The surface at issue on this protein tyrosine phosphatase from Aquificaceae was a largely helical patch with a short stretch of loop, where aliphatic side chains lay among charged ones.

Target sequence: MKLCFVSTRGNVRAAMAKSIFTKLSRIALLNIEVYSAGVQTEREVPQAVLDVLSEKGYPTQDLEPLDCSLVPYEKLDILITLSSEARDQCPYHINHKRREHWVLEEVKDLTDLRALRDLRDSIEKSVKEFLKISST

Starting minibinder, 79 residues: VDDIDDDIDDEMLILALKRLRSRIPNKKVRKIIQKVIDALERRRPPPKEDVLEIIRAFIRNRNDDDASELIKYLKRLVD

Backbone model:
């Protein structure tokens, strides 16, 4: 099973979502290949993002996003968009496959660790809810 | 903010155990898994011998790398 998170730049919301989903899905005994992408891609993941992920033991490697043009959409089983720009600009549209939209607030000040922790915790909640629905 | 419990919450353990139960054909092991699920859903400590049996069954079925996070949390239940 293959899943892609898409955000505007891909390096904050989508990167966090990939990190959190990778760990929680493994705990839930799901073998899901996870991608992260941006529609206006920024490749470098801010250190503050990595720091708040590592505080809760989430993986910090392999989080650089793909550009949305490079995502293998025909191979995806699930696409999850995390911003209005991702929803509107992402070229993925396959009616017989699962597409979701999670409303996540952009963190404008990437030195604001409290905002980044709040974003992390919001993504955590959404991932846990997704994994609950996807189980039996 | 979630700073009450710095461990994996019981919700994720319950989810993992439900999926493990669906993979196990042995009715005795499935009943043990169900007892642990029921205890966690009621926020009660599951019987340590039942948790140990689940750990043994899961390790013997294989893939230590895929299961290392789950096993880590199960071991904490048995102290």
């Amino acid at each position: 099973m293959k899943l892609c998170f898409v955000s505007t730049r891909g390096n904050v919301r989508a990167a966090m979502a990939k990190s959190i989903f990778t760990k929680l899905s493994r705990i839930a005994l799901l073998n899901i290949e996870v991608y992260s992408a941006g529609v206006q891609t920024e490749r470098e993941v801010p250190q503050a993002v990595l720091d708040v992920l590592s505080e809760k033991g989430y993986p910090t490697q392999d989080l650089e996003p793909l550009d949305c043009s490079l995502v293998p959409y025909e191979k995806l089983d699930i696409l999850i968009t995390l911003s209005s720009e991702a929803r509107d600009q992402c070229p993925y549209h396959i009616n017989h496959k699962r597409r979701e939209h999670w409303v996540l607030e952009e963190v404008k000040d990437l030195t604001d660790l409290r905002a980044l922790r709040d974003l992390r915790d919001s993504i955590e909640k959404s991932v846990k809810e997704f994994l609950k629905i996807s189980s039996t | 903010v979630d700073d009450i419990d710095d461990d994996i919450d019981d919700e994720m353990l319950i989810l993992a155990l439900k999926r493990l139960r669906s993979r196990i054909p042995n009715k005795k092991v499935r009943k043990i898994i169900q007892k642990v699920i029921d205890a966690l859903e009621r926020r009660r400590p599951p019987p340590k011998e039942d948790v140990l049996e689940i750990i043994r069954a899961f390790i013997r079925n294989r893939n230590d790398d895929d299961a290392s996070e789950l096993i880590k949390y199960l071991k904490r239940l048995v102290d």

All structures and binding outcomes here were computed, not measured. Residues belong to the binder unless marked as the target's.

In the first trial, the V1A+E11F variant's affinity was predicted to stay level with the starting design, which remained the parent sequence. The edits trimmed the N-terminal loop residue and replaced a helix 1 acid with an aromatic ring. Neither design could be placed reliably on the target.

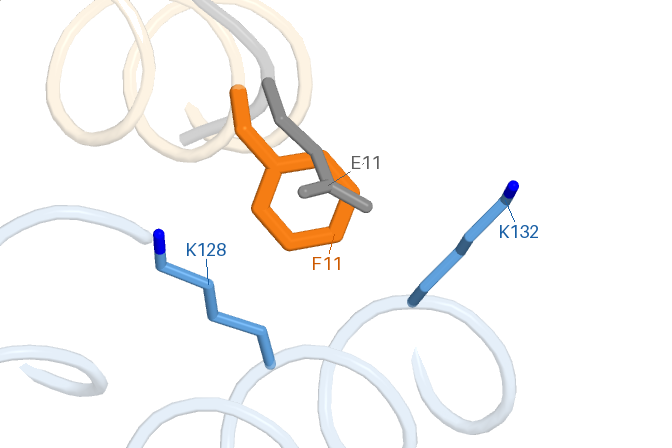
E11F near target K128 and K132, with the old side chain gray, the new one orange and target residues blue. The close-ups each come from a single predicted structure, whose polar contacts are dashed; a bond that most other predictions lack is treated as absent in the text.

M12L+L15R+R19K came out looser than the parent sequence in the prediction. All three edits lay in helix 1, with L15R putting a charge in place of a hydrophobic side chain. There was still no dependable pose to explain the drop.

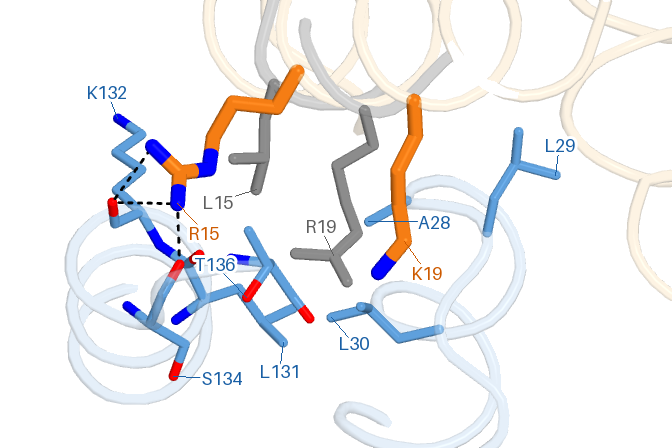
R19K and L15R, with target residues including A28, L29, L131 and K132.

With L20F+D66G+L70E, predicted affinity held steady. Helix 1 gained a ring, while helix 4 lost one acid and acquired another. The binding mode stayed unresolved, and the edits were dropped.

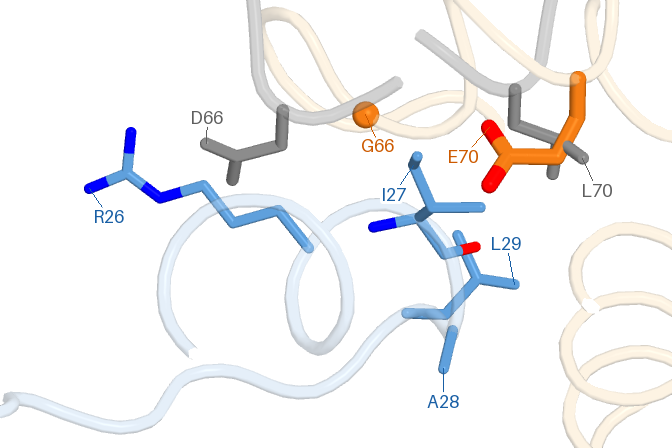
L70E and D66G beside target R26, I27, A28 and L29.

The check on D9E+A16G showed predicted affinity up by a wide margin, making this the parent sequence. Helix 1 now had a defined place on the target: E9 formed a salt bridge with target K23, and G16 grazed target I27, A28 and L29. Glutamate's extra methylene may have supplied reach, and losing alanine's methyl may have let the helix sit closer, but neither edit was tested alone.

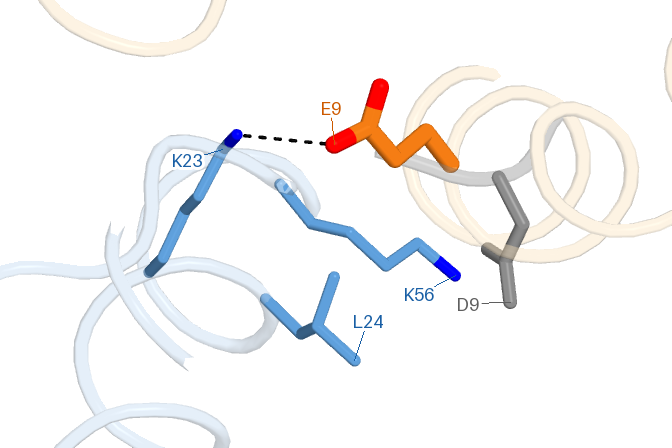
D9E with target K23, L24 and K56, the old binder laid onto the new pose.

I8W+G16K+R19W meant a large predicted impairment. In helix 1, I8 had rested against target L24, E124 and K128. W8 gave up E124 but added target I27, A28 and L131, plus a hydrogen bond to the target K128 backbone. K16 leaned on target L29, while W19 lost arginine's hydrogen bond to the target A28 backbone and its packing on target L29, L30 and S135. The pose shifted, and the E9 and E11 salt bridges to target K23 and K128 broke. The added bulk plausibly unseated the helix.

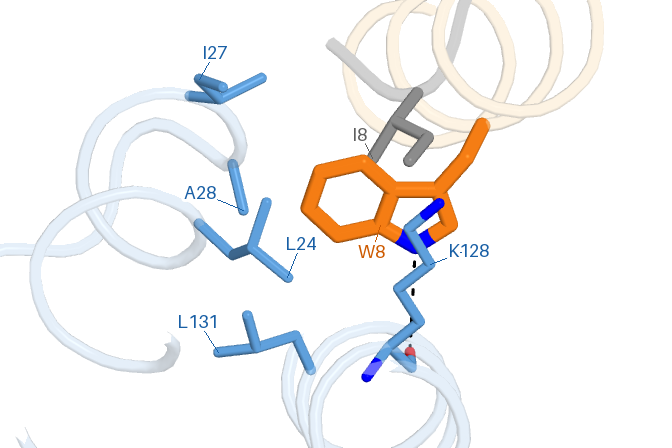
I8W with target L24, I27, A28, K128 and L131, the old binder laid onto the new pose.

The D5L variant's modelled affinity stayed level with the parent sequence, which was retained. Loop residue D5 had formed a salt bridge with target K56 but also sat near the acidic target D121 and E124. Leucine made no lasting contact, so attraction and repulsion may have disappeared together.

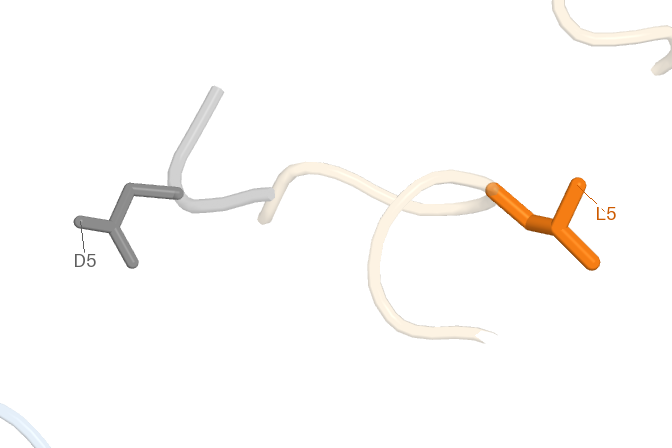
D5L, the old binder laid onto the new pose, with no target residue close enough to draw.

L15I+P25K+E69D was flagged as tighter in the prediction and carried forward. I15 kept leucine's packing on target A28 and K132 but lost target S135. In helix 4, the shorter D69 kept target R26 and let go of target I27, while loop position 25 remained out of contact. R19 gained a hydrogen bond to the target L29 backbone, although it and L20 each lost some packing. A subtle reseating may have helped, with no single edit identifiable as the cause.

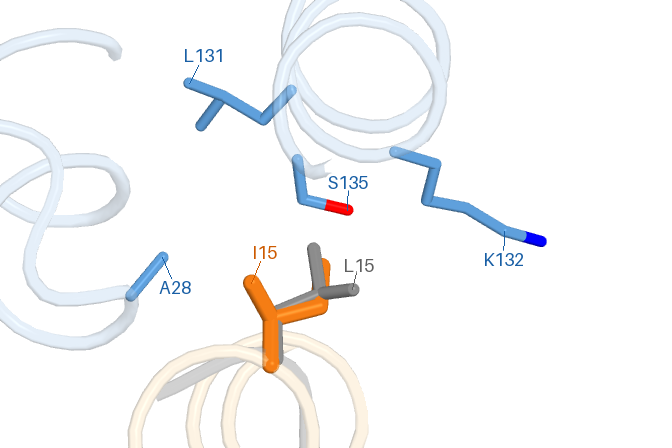
L15I with target A28, L131, K132 and S135.

When the binder took E11R+L13F+D69S, its expected affinity fell steeply. E11 had formed salt bridges with target K128 and K132, whereas R11 put a positive charge beside target K128. F13 only skimmed target I27, as leucine had, and S69 still met target R26. Charge reversal seemed the likeliest cause, though it was not isolated, and R19's hydrogen bond and I15's packing on target K132 also went.

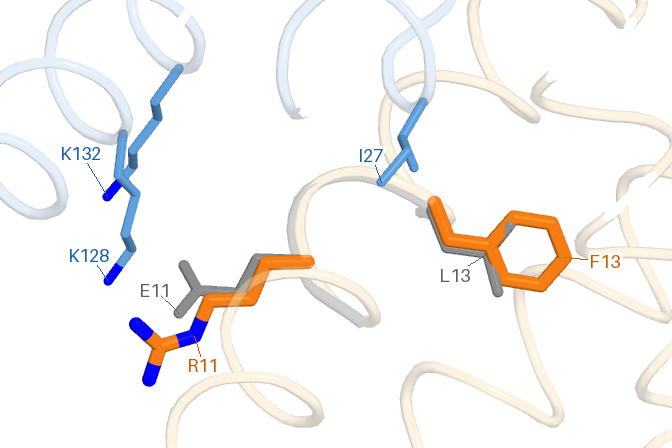
E11R and L13F with target I27, K128 and K132.

For E11N+I15T+L20Q, the affinity prediction was sharply down, and the binder no longer had a reliable pose. N11 lacked the charge that had paired with the target lysines, T15 put a hydroxyl where isoleucine had packed on target A28 and K132, and Q20 replaced a leucine that had brushed target L29. Losing charge pairing and hydrophobic surface together was probably too much.

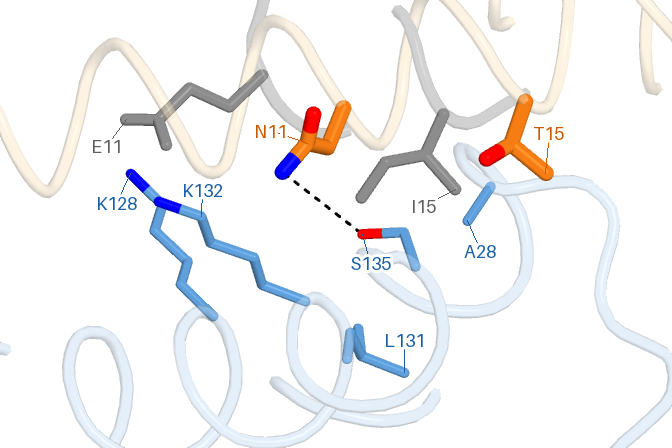
I15T and E11N with target A28, K128, L131, K132 and S135.

D65G was a predicted wash and was not kept. This helix 4 aspartate had no persistent target contact, and glycine only just reached target N31, so there was apparently little to lose or gain.

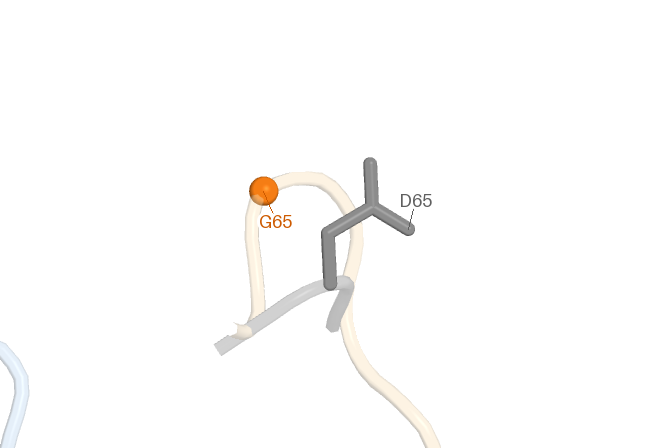
D65G, the old binder laid onto the new pose, with no target residue in drawing range.

The E9N+E11I variant's computed affinity sank below that of the parent sequence. N9 lost the salt bridge to target K23. I11 still lay against target K128 but could not pair with its charge or that of target K132. R76 also ended up near the like charge of target K23. This suggested that packing alone could not replace the two acids.

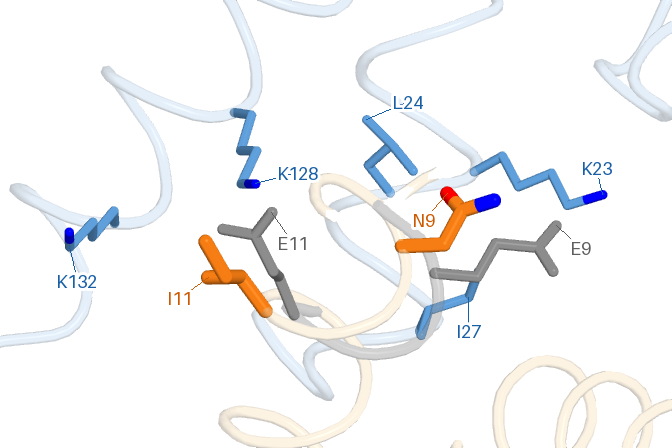
E11I and E9N with target K23, L24, I27, K128 and K132.

D5E+M12N+Y73D was predicted to be far looser, with no trustworthy pose. M12 had nestled among target L24, I27, A28, K128 and L131, a largely greasy site ill suited to a short, polar asparagine. D73 removed a helix 4 tyrosine that had hydrogen-bonded to target K23 and packed on it and target I27. Either loss seemed a likelier cause than the conservative D5E.

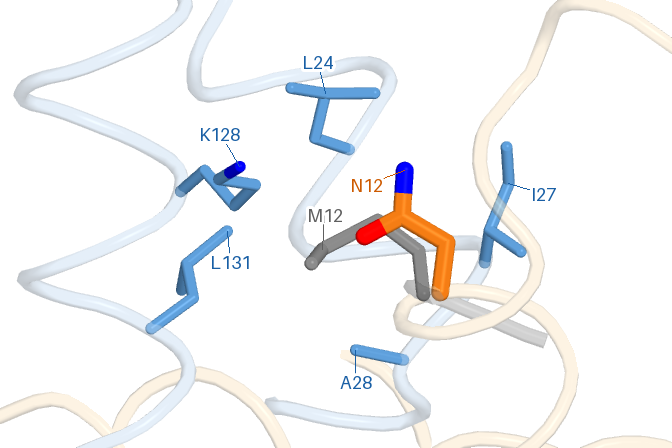
M12N with target L24, I27, A28, K128 and L131, the variant laid onto the earlier design's pose.

With E9M+L13K+L20V, modelled affinity fell a long way. M9 traded the salt bridge to target K23 for packing on target I27, while D69 and Y73 lost their packing on target R26 and I27, respectively. Positions 13 and 20 stayed at the fringe. Removing an acid and adding a lysine near a basic stretch of the target may both have hurt.

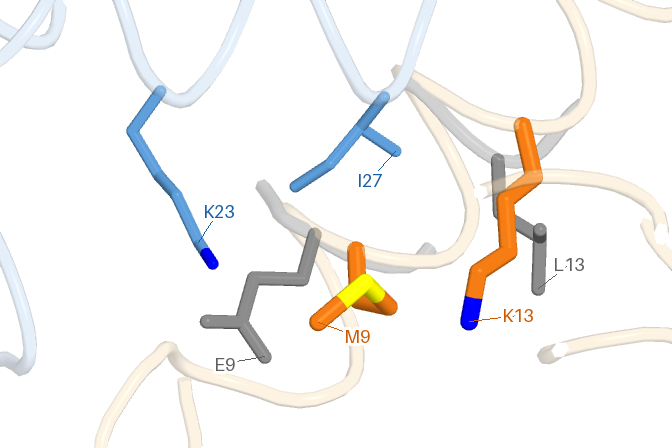
E9M and L13K with target K23 and I27.

The check on L13A put predicted affinity up, and the edit joined the parent sequence. Leucine and alanine alike only grazed target I27, so the contact changes lay elsewhere: D69 and L70 now packed on that isoleucine, and Y73 left it. The smaller side chain may have let helix 4 settle differently against the target.

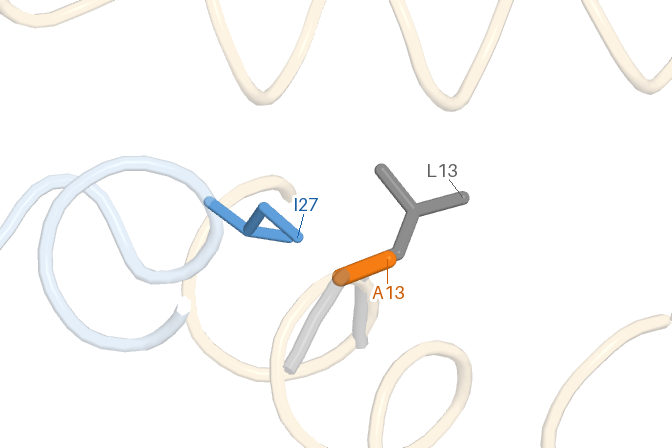
L13A beside target I27.

R19K+R23Q+L70E brought a severe predicted impairment. K19 kept the hydrogen bond to the target L29 backbone but lost target L30, and Q23 in helix 1 gave up a glancing contact with target L29. E70 still sat against target I27 and L29, putting a carboxylate on hydrophobic side chains, which was probably costly. L70E had also appeared in the neutral third trial, but there had been no settled interface to disrupt then.

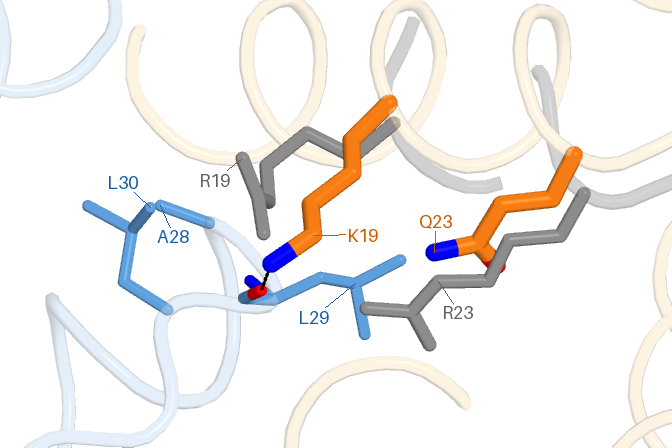
R19K and R23Q with target A28, L29 and L30.

The I4H+R62L variant's expected affinity stayed level with the parent sequence, so neither edit was adopted. Both loop positions lacked stable target contacts before and after. D5 regained its salt bridge to target K56 while nearing target D121, again a possible trade-off.

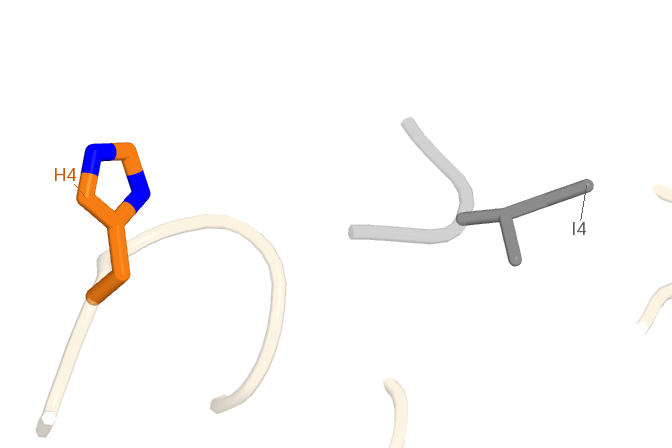
I4H, the old binder laid onto the new pose, with no target residue near enough to show.

The best design overall carried D9E+L13A+L15I+A16G+P25K+E69D and was predicted to bind far better than the start, through a confidently modelled interface.

Final sequence: VDDIDDDIEDEMAIIGLKRLRSRIKNKKVRKIIQKVIDALERRRPPPKEDVLEIIRAFIRNRNDDDASDLIKYLKRLVD

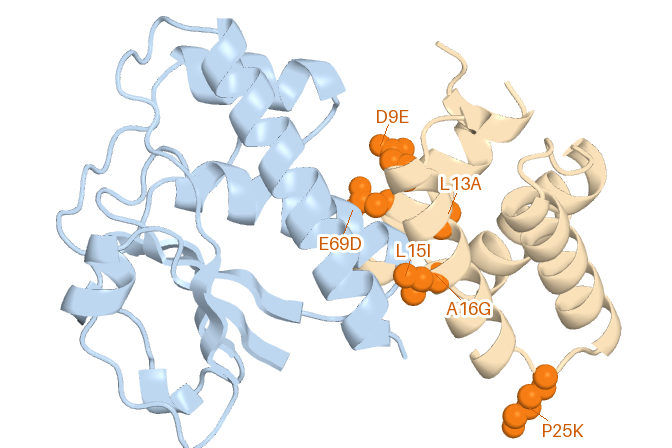
The whole final complex, target pale blue and binder pale orange, with side chains that differ from the start as orange spheres.

The predictions favored a helix 1 with a hydrophobic face flanked by acids. M12 covered target L24, I27, A28, K128 and L131, supported by I8 on target L24 and I15 on target A28 and K132. Glutamate suited position 9, opposite target K23, and position 11, opposite target K128 and K132. Arginine at 19 held the target loop at L29 and L30 through a backbone hydrogen bond and packing. From helix 4, D69 lay on target R26 and I27, and hydrophobic L70 on target I27 and L29. Small residues were favored at 13 and 16, although only alanine at 13 was tested alone.

Once a pose existed, the predictions disfavored combinations that neutralized or reversed the acids at 9 and 11, put polar side chains at 12, 15 or 70, replaced R19, or added bulk at 8 and 16. Edits at 4, 62 and 65, and leucine at 5, made little predicted difference.